The target was a Streptococcus bacteriocin of the lactococcin 972 family. Its binding site was a group of strands rich in aromatic residues, together with the neighbouring loops, and the binder was an antibody Fv.

Target sequence: MKKSIKKIITTSLLALTLAGAGGSIVSAATVWYKGTAVYWDYGRTAGLWSYSNVQSSVYEHSATANGAFSGWESPGVEARVSKFIGTGTAECYWNCR

Starting antibody: VH: EVQLVQSGAEVKKPGSSVKVSCKASGGTFSDSSFSWVRQAPGQGLEWMGGIVPDPGTTNYAQKFQGRVTITADESTSTAYMELSSLRSEDTAVYYCARNEGDDDDEPPFSWGQGTLVTVSS VL: NFMLTQPHSVSESPGKTVTISCTRSSGKGKGQPFYWYQQRPGSAPTTVIYRNDERPSGVPDRFSGSIDSSSNSASLTISGLKTEDEADYYCQSEDVFTNYHVFGGGTKLTVL

All structures and binding effects here were model predictions, and experiments might show otherwise. Residues are numbered sequentially along each chain, not by an antibody scheme. Each mutant was made from and compared with the parent, the best design up to that point.

The first mutant combined heavy-chain Asp54 to Ile with light-chain Arg51 to Tyr. The Asp54 backbone had hydrogen-bonded to target Tyr59, while Arg51 lay against target Trp32. Once both were introduced, the antibody became a far weaker binder in the prediction. It had no reliable placement on the target, which left the cause unclear.

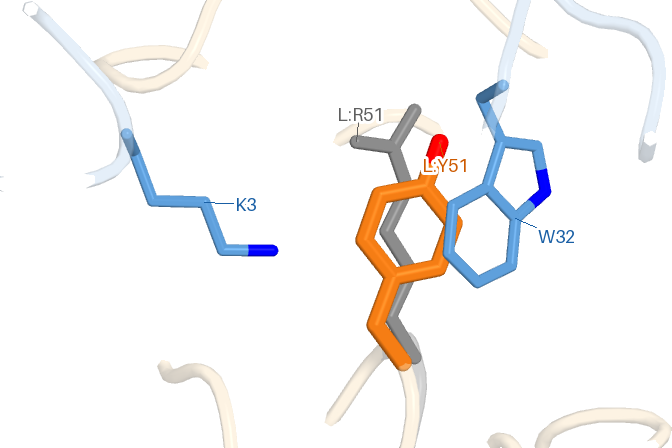
Light-chain Arg51 to Tyr, laid onto the parent's pose near target Lys3 and Trp32, with the old side chain gray, the new one orange and target residues blue. Dashes in these pictures mark polar contacts in a single prediction; the text follows the consensus of the predictions, so the two can differ.

Next came heavy-chain Asp31 to Tyr and Gly101 to Tyr. Asp31 had shared a backbone hydrogen bond with target Gly35, and Gly101 had grazed target Trp32 through Gly35. With these replacements, the antibody was predicted to bind much less tightly. No dependable complex emerged, perhaps because there was too little room for rings so near the target's backbone.

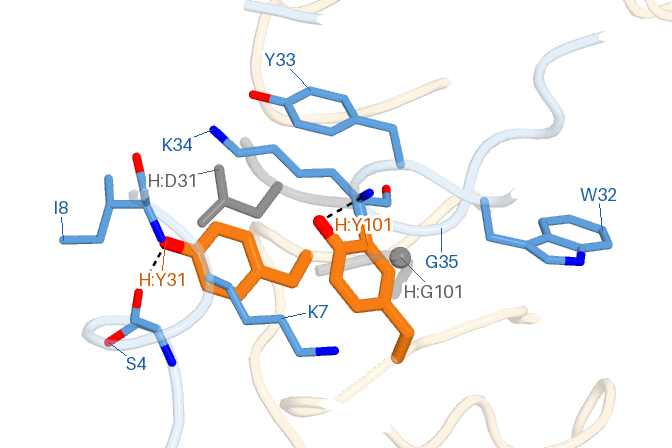
Heavy-chain Gly101 to Tyr and Asp31 to Tyr, with target residues including Trp32 through Gly35.

Light-chain Arg51 to Trp and Glu54 to Gln changed one residue resting on target Trp32 and another just reaching target Lys2. When evaluated, this mutant was modelled as a far looser binder than the parent. Its position was uncertain, but an aromatic ring may be a poor substitute for the flexible, charged arginine.

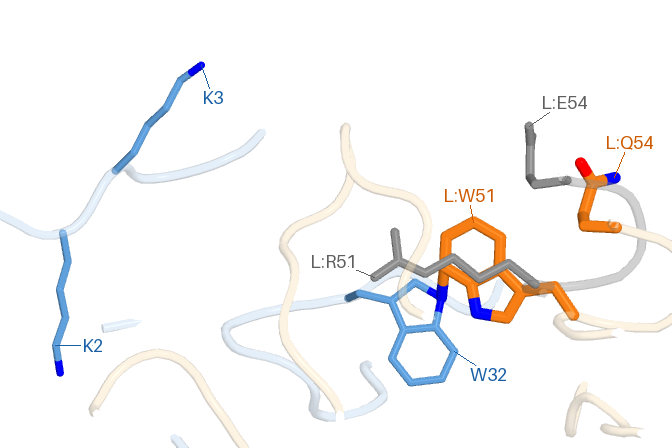
Light-chain Arg51 to Trp and Glu54 to Gln, with target Lys2, Lys3 and Trp32.

Heavy-chain Pro107 to Asn was paired with light-chain Lys30 to Leu. The proline had made no lasting contact, and the lysine had leaned on target Ala28. The pair brought an improvement in predicted binding, and the mutant became the parent. Leu30 still met Ala28, Asn107 stayed clear of the target, and heavy-chain Asp103 shifted its packing from target Lys7 to Trp32. Leucine may have suited the nonpolar alanine, or losing the proline may have let CDR-H3 resettle.

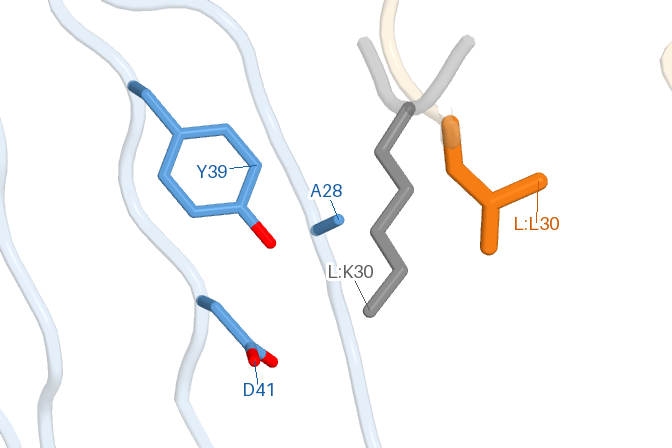
Light-chain Lys30 to Leu, with target Ala28, Tyr39 and Asp41.

Heavy-chain Asp31 to Leu and Asp54 to Leu followed. In this parent, Asp31 brushed target Lys34 and Gly35, and Asp54 kept its backbone bond to target Tyr59. Once the leucines were in, the antibody became a much weaker predicted binder. It could not be placed reliably, though removing two negative charges near Lys34 was a plausible cost.

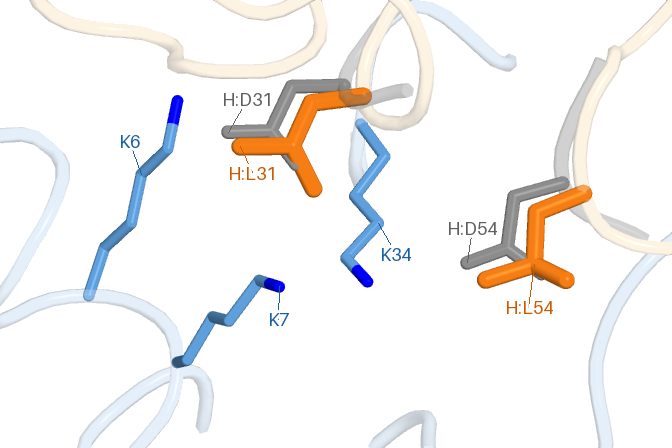
Heavy-chain Asp31 to Leu and Asp54 to Leu, laid onto the parent's pose, with target Lys6, Lys7 and Lys34.

Another mutant carried light-chain Pro33 to Trp and Phe97 to Ser. Pro33 had sat against target Thr30 and Trp32, and Phe97 against target Tyr39 and Gln55. With both changed, the modelled antibody appeared to bind far less tightly. No clear binding arrangement remained, and either crowding at position 33 or the missing ring at 97 could have been responsible.

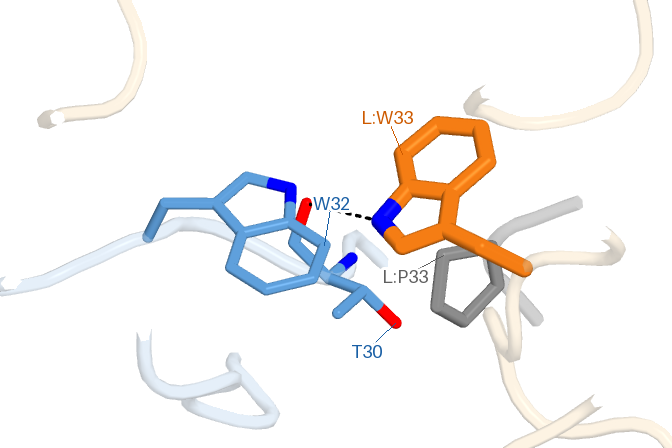
Light-chain Pro33 to Trp, with target Thr30 and Trp32.

Heavy-chain Glu100 to Leu and Asp103 to Tyr both fell in CDR-H3. Glu100 had skimmed target Gly35, whereas Asp103 lay against target Val31 and Trp32, pairing its backbone with the latter's. The resulting mutant was computed to be a looser binder than the parent. Tyr103 turned to target Ile5, Ile8 and Ile9, and heavy-chain Gly101 and Asp102 lost their hydrogen bonds to the target's Lys34–Gly35 loop. Those losses probably outweighed the gains, which included a salt bridge from heavy-chain Asp54 to Lys34.

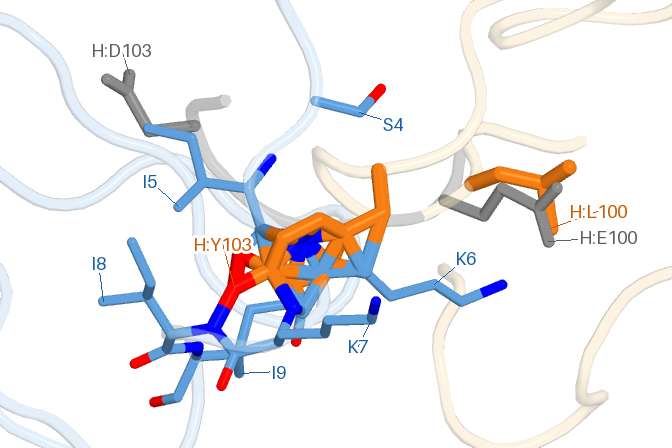
Heavy-chain Asp103 to Tyr and Glu100 to Leu, with the parent laid onto the new pose beside target Ser4 through Ile9.

Heavy-chain Asp54 to Trp and Asn99 to Leu altered residues touching target Tyr59 and Gly35, respectively. Introducing them gave a steep decline in predicted binding. There was no trustworthy structure to inspect, but both swaps put hydrophobic groups where polar ones may have been needed.

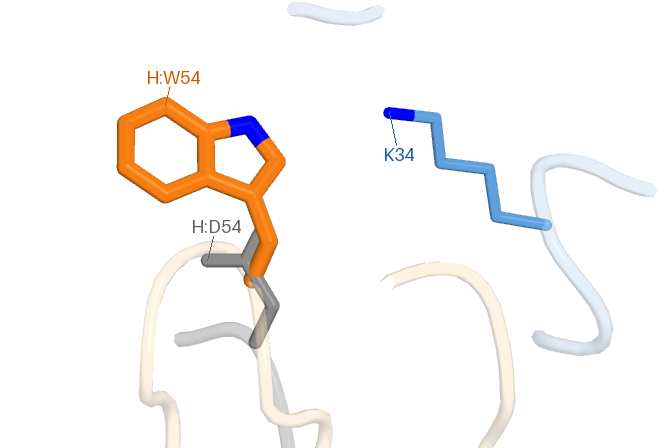
Heavy-chain Asp54 to Trp, with target Lys34.

Heavy-chain Val52 to Trp enlarged a side chain nestled against target Thr36 and Val58. Once it was introduced, the antibody became a weaker binder in the model. The tryptophan kept both neighbours, but heavy-chain Asp103 stopped packing against target Trp32, and light-chain Pro33 traded target Thr30 for Ala37. The extra bulk seemingly nudged the wider interface out of position.

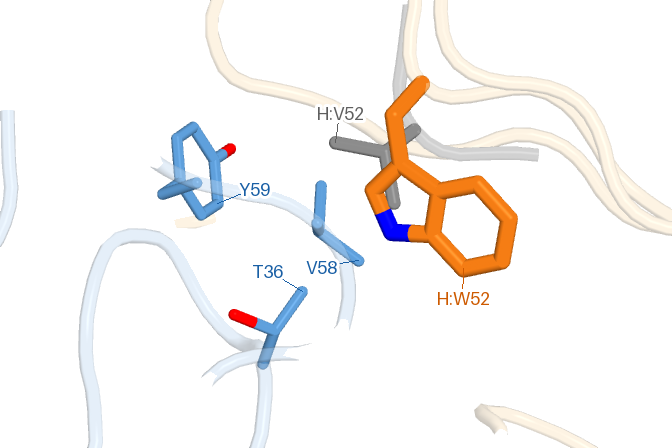
Heavy-chain Val52 to Trp, with target Thr36, Val58 and Tyr59.

Heavy-chain Gly27 to Leu, at a position without steady contact, came with heavy-chain Asp103 to Ala, at the residue holding target Val31 and Trp32. With this pair, the antibody was expected to bind less tightly. Neither new residue engaged the target, and although some contacts formed elsewhere, heavy-chain Gly101 lost its backbone bonds to target Lys34 and Gly35. The same loss had accompanied Tyr103, suggesting that the aspartate helped align CDR-H3.

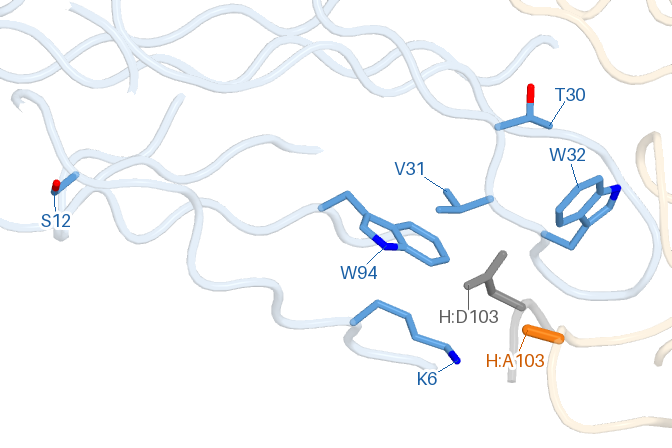
Heavy-chain Asp103 to Ala, with target residues including Thr30, Val31 and Trp32.

Heavy-chain Glu100 to Met and light-chain Phe97 to Asn affected a faint contact with target Gly35 and the ring lying on target Tyr39 and Gln55. On evaluation, the mutant was a far looser predicted binder than the parent. It had no convincing pose. Like serine, asparagine may have offered too little nonpolar surface to cover Tyr39.

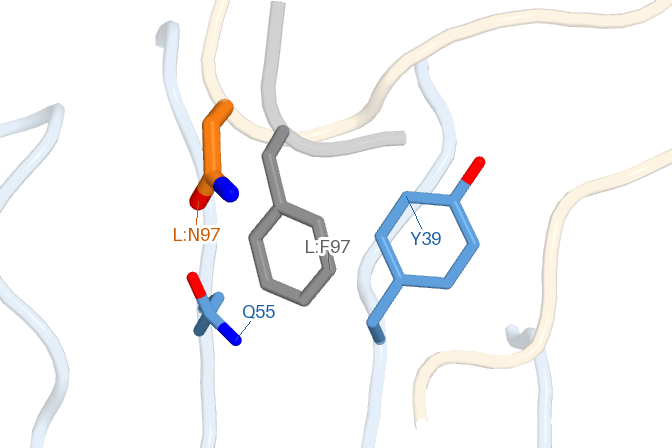
Light-chain Phe97 to Asn, with target Tyr39 and Gln55.

Heavy-chain Pro55 to Tyr and Asp102 to Trp were tried together. Pro55 had rested on target Val58 and Tyr59, while Asp102 met target Tyr33 and hydrogen-bonded to the backbone of target Lys34. What came of them was a decline in computed binding. Tyr55 reached only Tyr59, and Trp102 lay against Tyr33 and Lys34 without the hydrogen bond. Heavy-chain Asp54 gained a salt bridge to Lys34, apparently too little compensation.

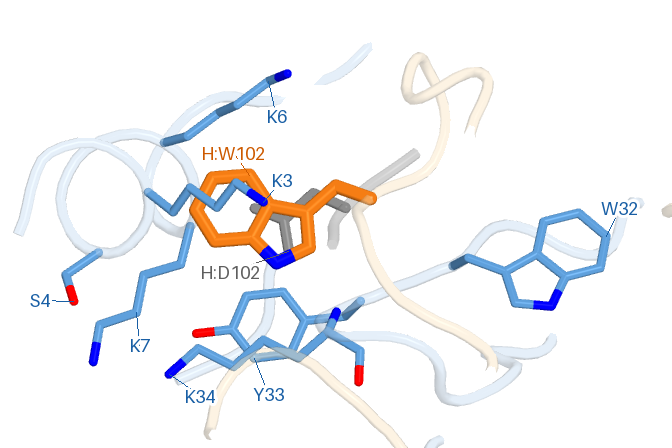
Heavy-chain Asp102 to Trp, with target residues including Trp32, Tyr33 and Lys34.

Heavy-chain Asn99 to Thr was a single replacement of a residue pressed against target Gly35. Once it was made, the antibody became a far weaker binder by prediction. No reliable contacts could be read. Threonine is polar too, but shorter and branched near the backbone, so asparagine's particular shape and amide probably mattered.

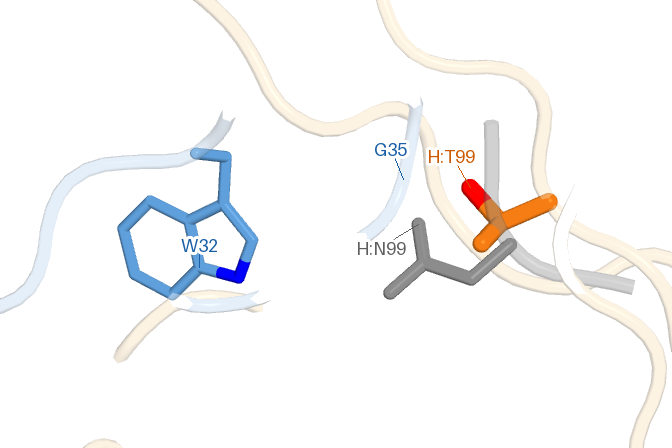
Heavy-chain Asn99 to Thr, laid onto the parent's pose, with target Trp32 and Gly35.

Heavy-chain Gly101 to Ala was combined with light-chain Gln32 to Pro. The glycine had bonded backbone to backbone with target Lys34 and Gly35, and the glutamine had only grazed target Thr30. With these changes, the antibody was predicted to bind much less tightly. The complex was poorly defined. Position 101 may have had no room for any side chain, in keeping with the tyrosine mutant, though the proline could also have distorted CDR-L1.

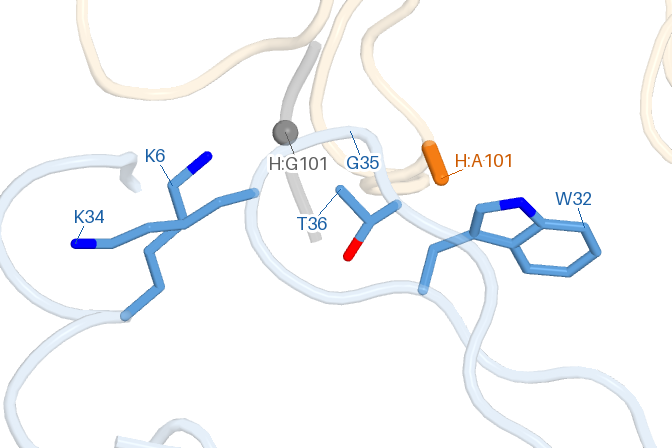
Heavy-chain Gly101 to Ala, laid onto the parent's pose, with target residues including Lys34, Gly35 and Thr36.

Heavy-chain Phe109 to Pro and light-chain Phe34 to Tyr involved residues with no consistent hold on the target. The resulting mutant was modelled as a tighter binder than the parent and took its place. Neither new residue made steady contact, so the contacts did not explain the gain.

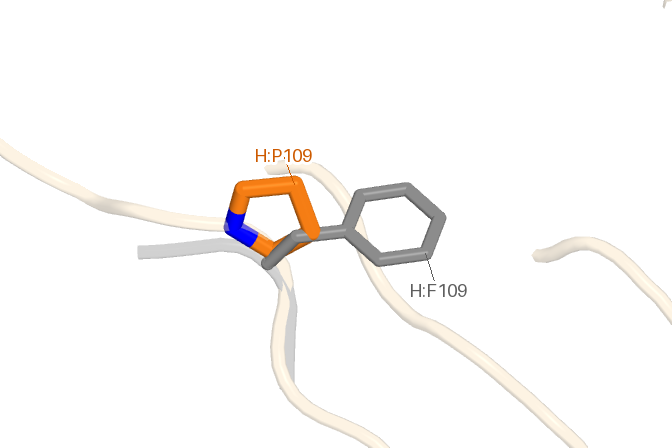
Heavy-chain Phe109 to Pro, with no target residue close enough to be drawn.

Heavy-chain Asn99 to Ala and light-chain Leu30 to Lys changed the partners of target Gly35 and Ala28, respectively. Introducing them produced a decline in predicted binding. Ala99 still met Gly35, but Lys30 scarcely reached Ala28, and heavy-chain Ser33 lost its hydrogen bond to the Gly35 backbone. Either the missing amide or the thinner nonpolar contact could have accounted for the drop.

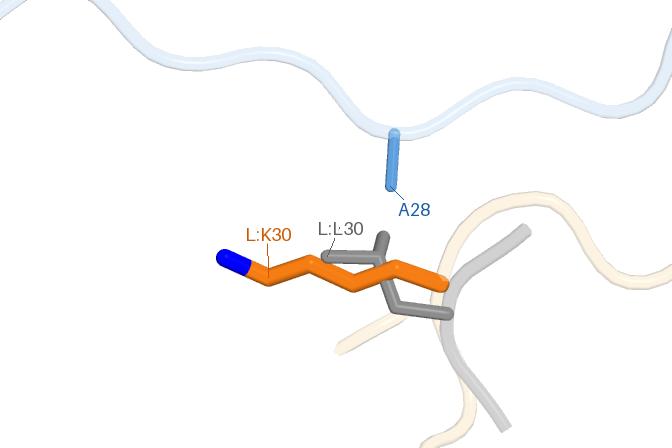
Light-chain Leu30 to Lys, with target Ala28.

Heavy-chain Glu106 to Tyr replaced a CDR-H3 residue that had no stable target contact. Once it was introduced, the antibody became a tighter predicted binder, and the replacement was kept. Tyr106 settled against target Trp32 and Gly35, and heavy-chain Asp31 regained its backbone bond with Gly35. The ring likely supplied a broad packing surface that glutamate could not.

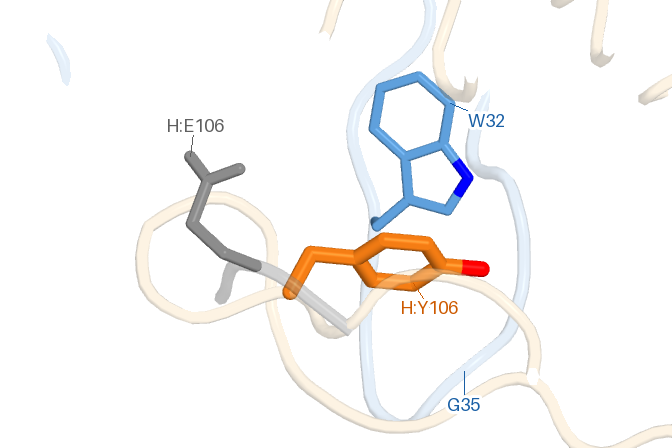
Heavy-chain Glu106 to Tyr, with target Trp32 and Gly35.

That mutant was the best overall, carrying heavy-chain Glu106 to Tyr, Pro107 to Asn and Phe109 to Pro, plus light-chain Lys30 to Leu and Phe34 to Tyr. It ranked far above the start in predicted binding, with moderate confidence in its modelled interface.

Final antibody: VH: EVQLVQSGAEVKKPGSSVKVSCKASGGTFSDSSFSWVRQAPGQGLEWMGGIVPDPGTTNYAQKFQGRVTITADESTSTAYMELSSLRSEDTAVYYCARNEGDDDDYNPPSWGQGTLVTVSS VL: NFMLTQPHSVSESPGKTVTISCTRSSGKGLGQPYYWYQQRPGSAPTTVIYRNDERPSGVPDRFSGSIDSSSNSASLTISGLKTEDEADYYCQSEDVFTNYHVFGGGTKLTVL

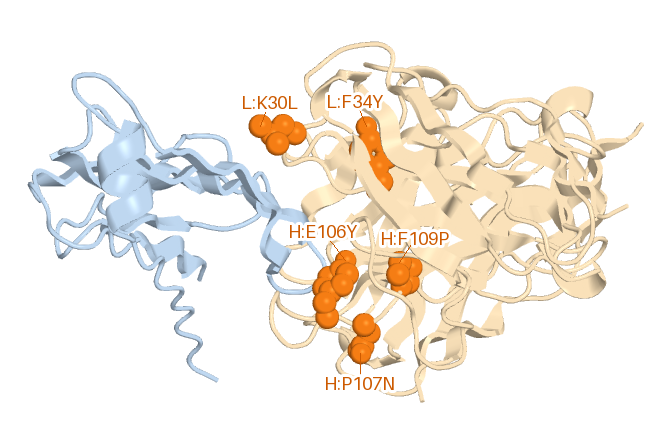
The whole final complex, with the target pale blue, the antibody pale orange and side chains that differ from the start as orange spheres.

The predictions favored a binder that followed the target's backbone from Trp32 to Gly35 with small or polar residues. Heavy-chain Asp31, Ser33, Gly101, Asp102 and Asp103 supplied the hydrogen bonds, and Asn99 fitted beside target Gly35. Around that core they favored nonpolar packing: heavy-chain Tyr106 on target Trp32, compact heavy-chain Val52 and Pro55 at target Val58 and Tyr59, light-chain Leu30 at target Ala28, and light-chain Val96 and Phe97 at target Tyr39. Light-chain Pro33, Tyr35 and Arg51 completed the setting for Trp32.

The clearest things to avoid, each tested alone, were tryptophan at heavy-chain 52 and threonine at heavy-chain 99. Paired replacements also argued, less directly, against enlarging heavy-chain Gly101, making the heavy-chain interface aspartates hydrophobic, putting a ring at light-chain 51, or making light-chain 97 small and polar. An added aromatic ring was favored where it created a contact and left the existing hydrogen bonds intact.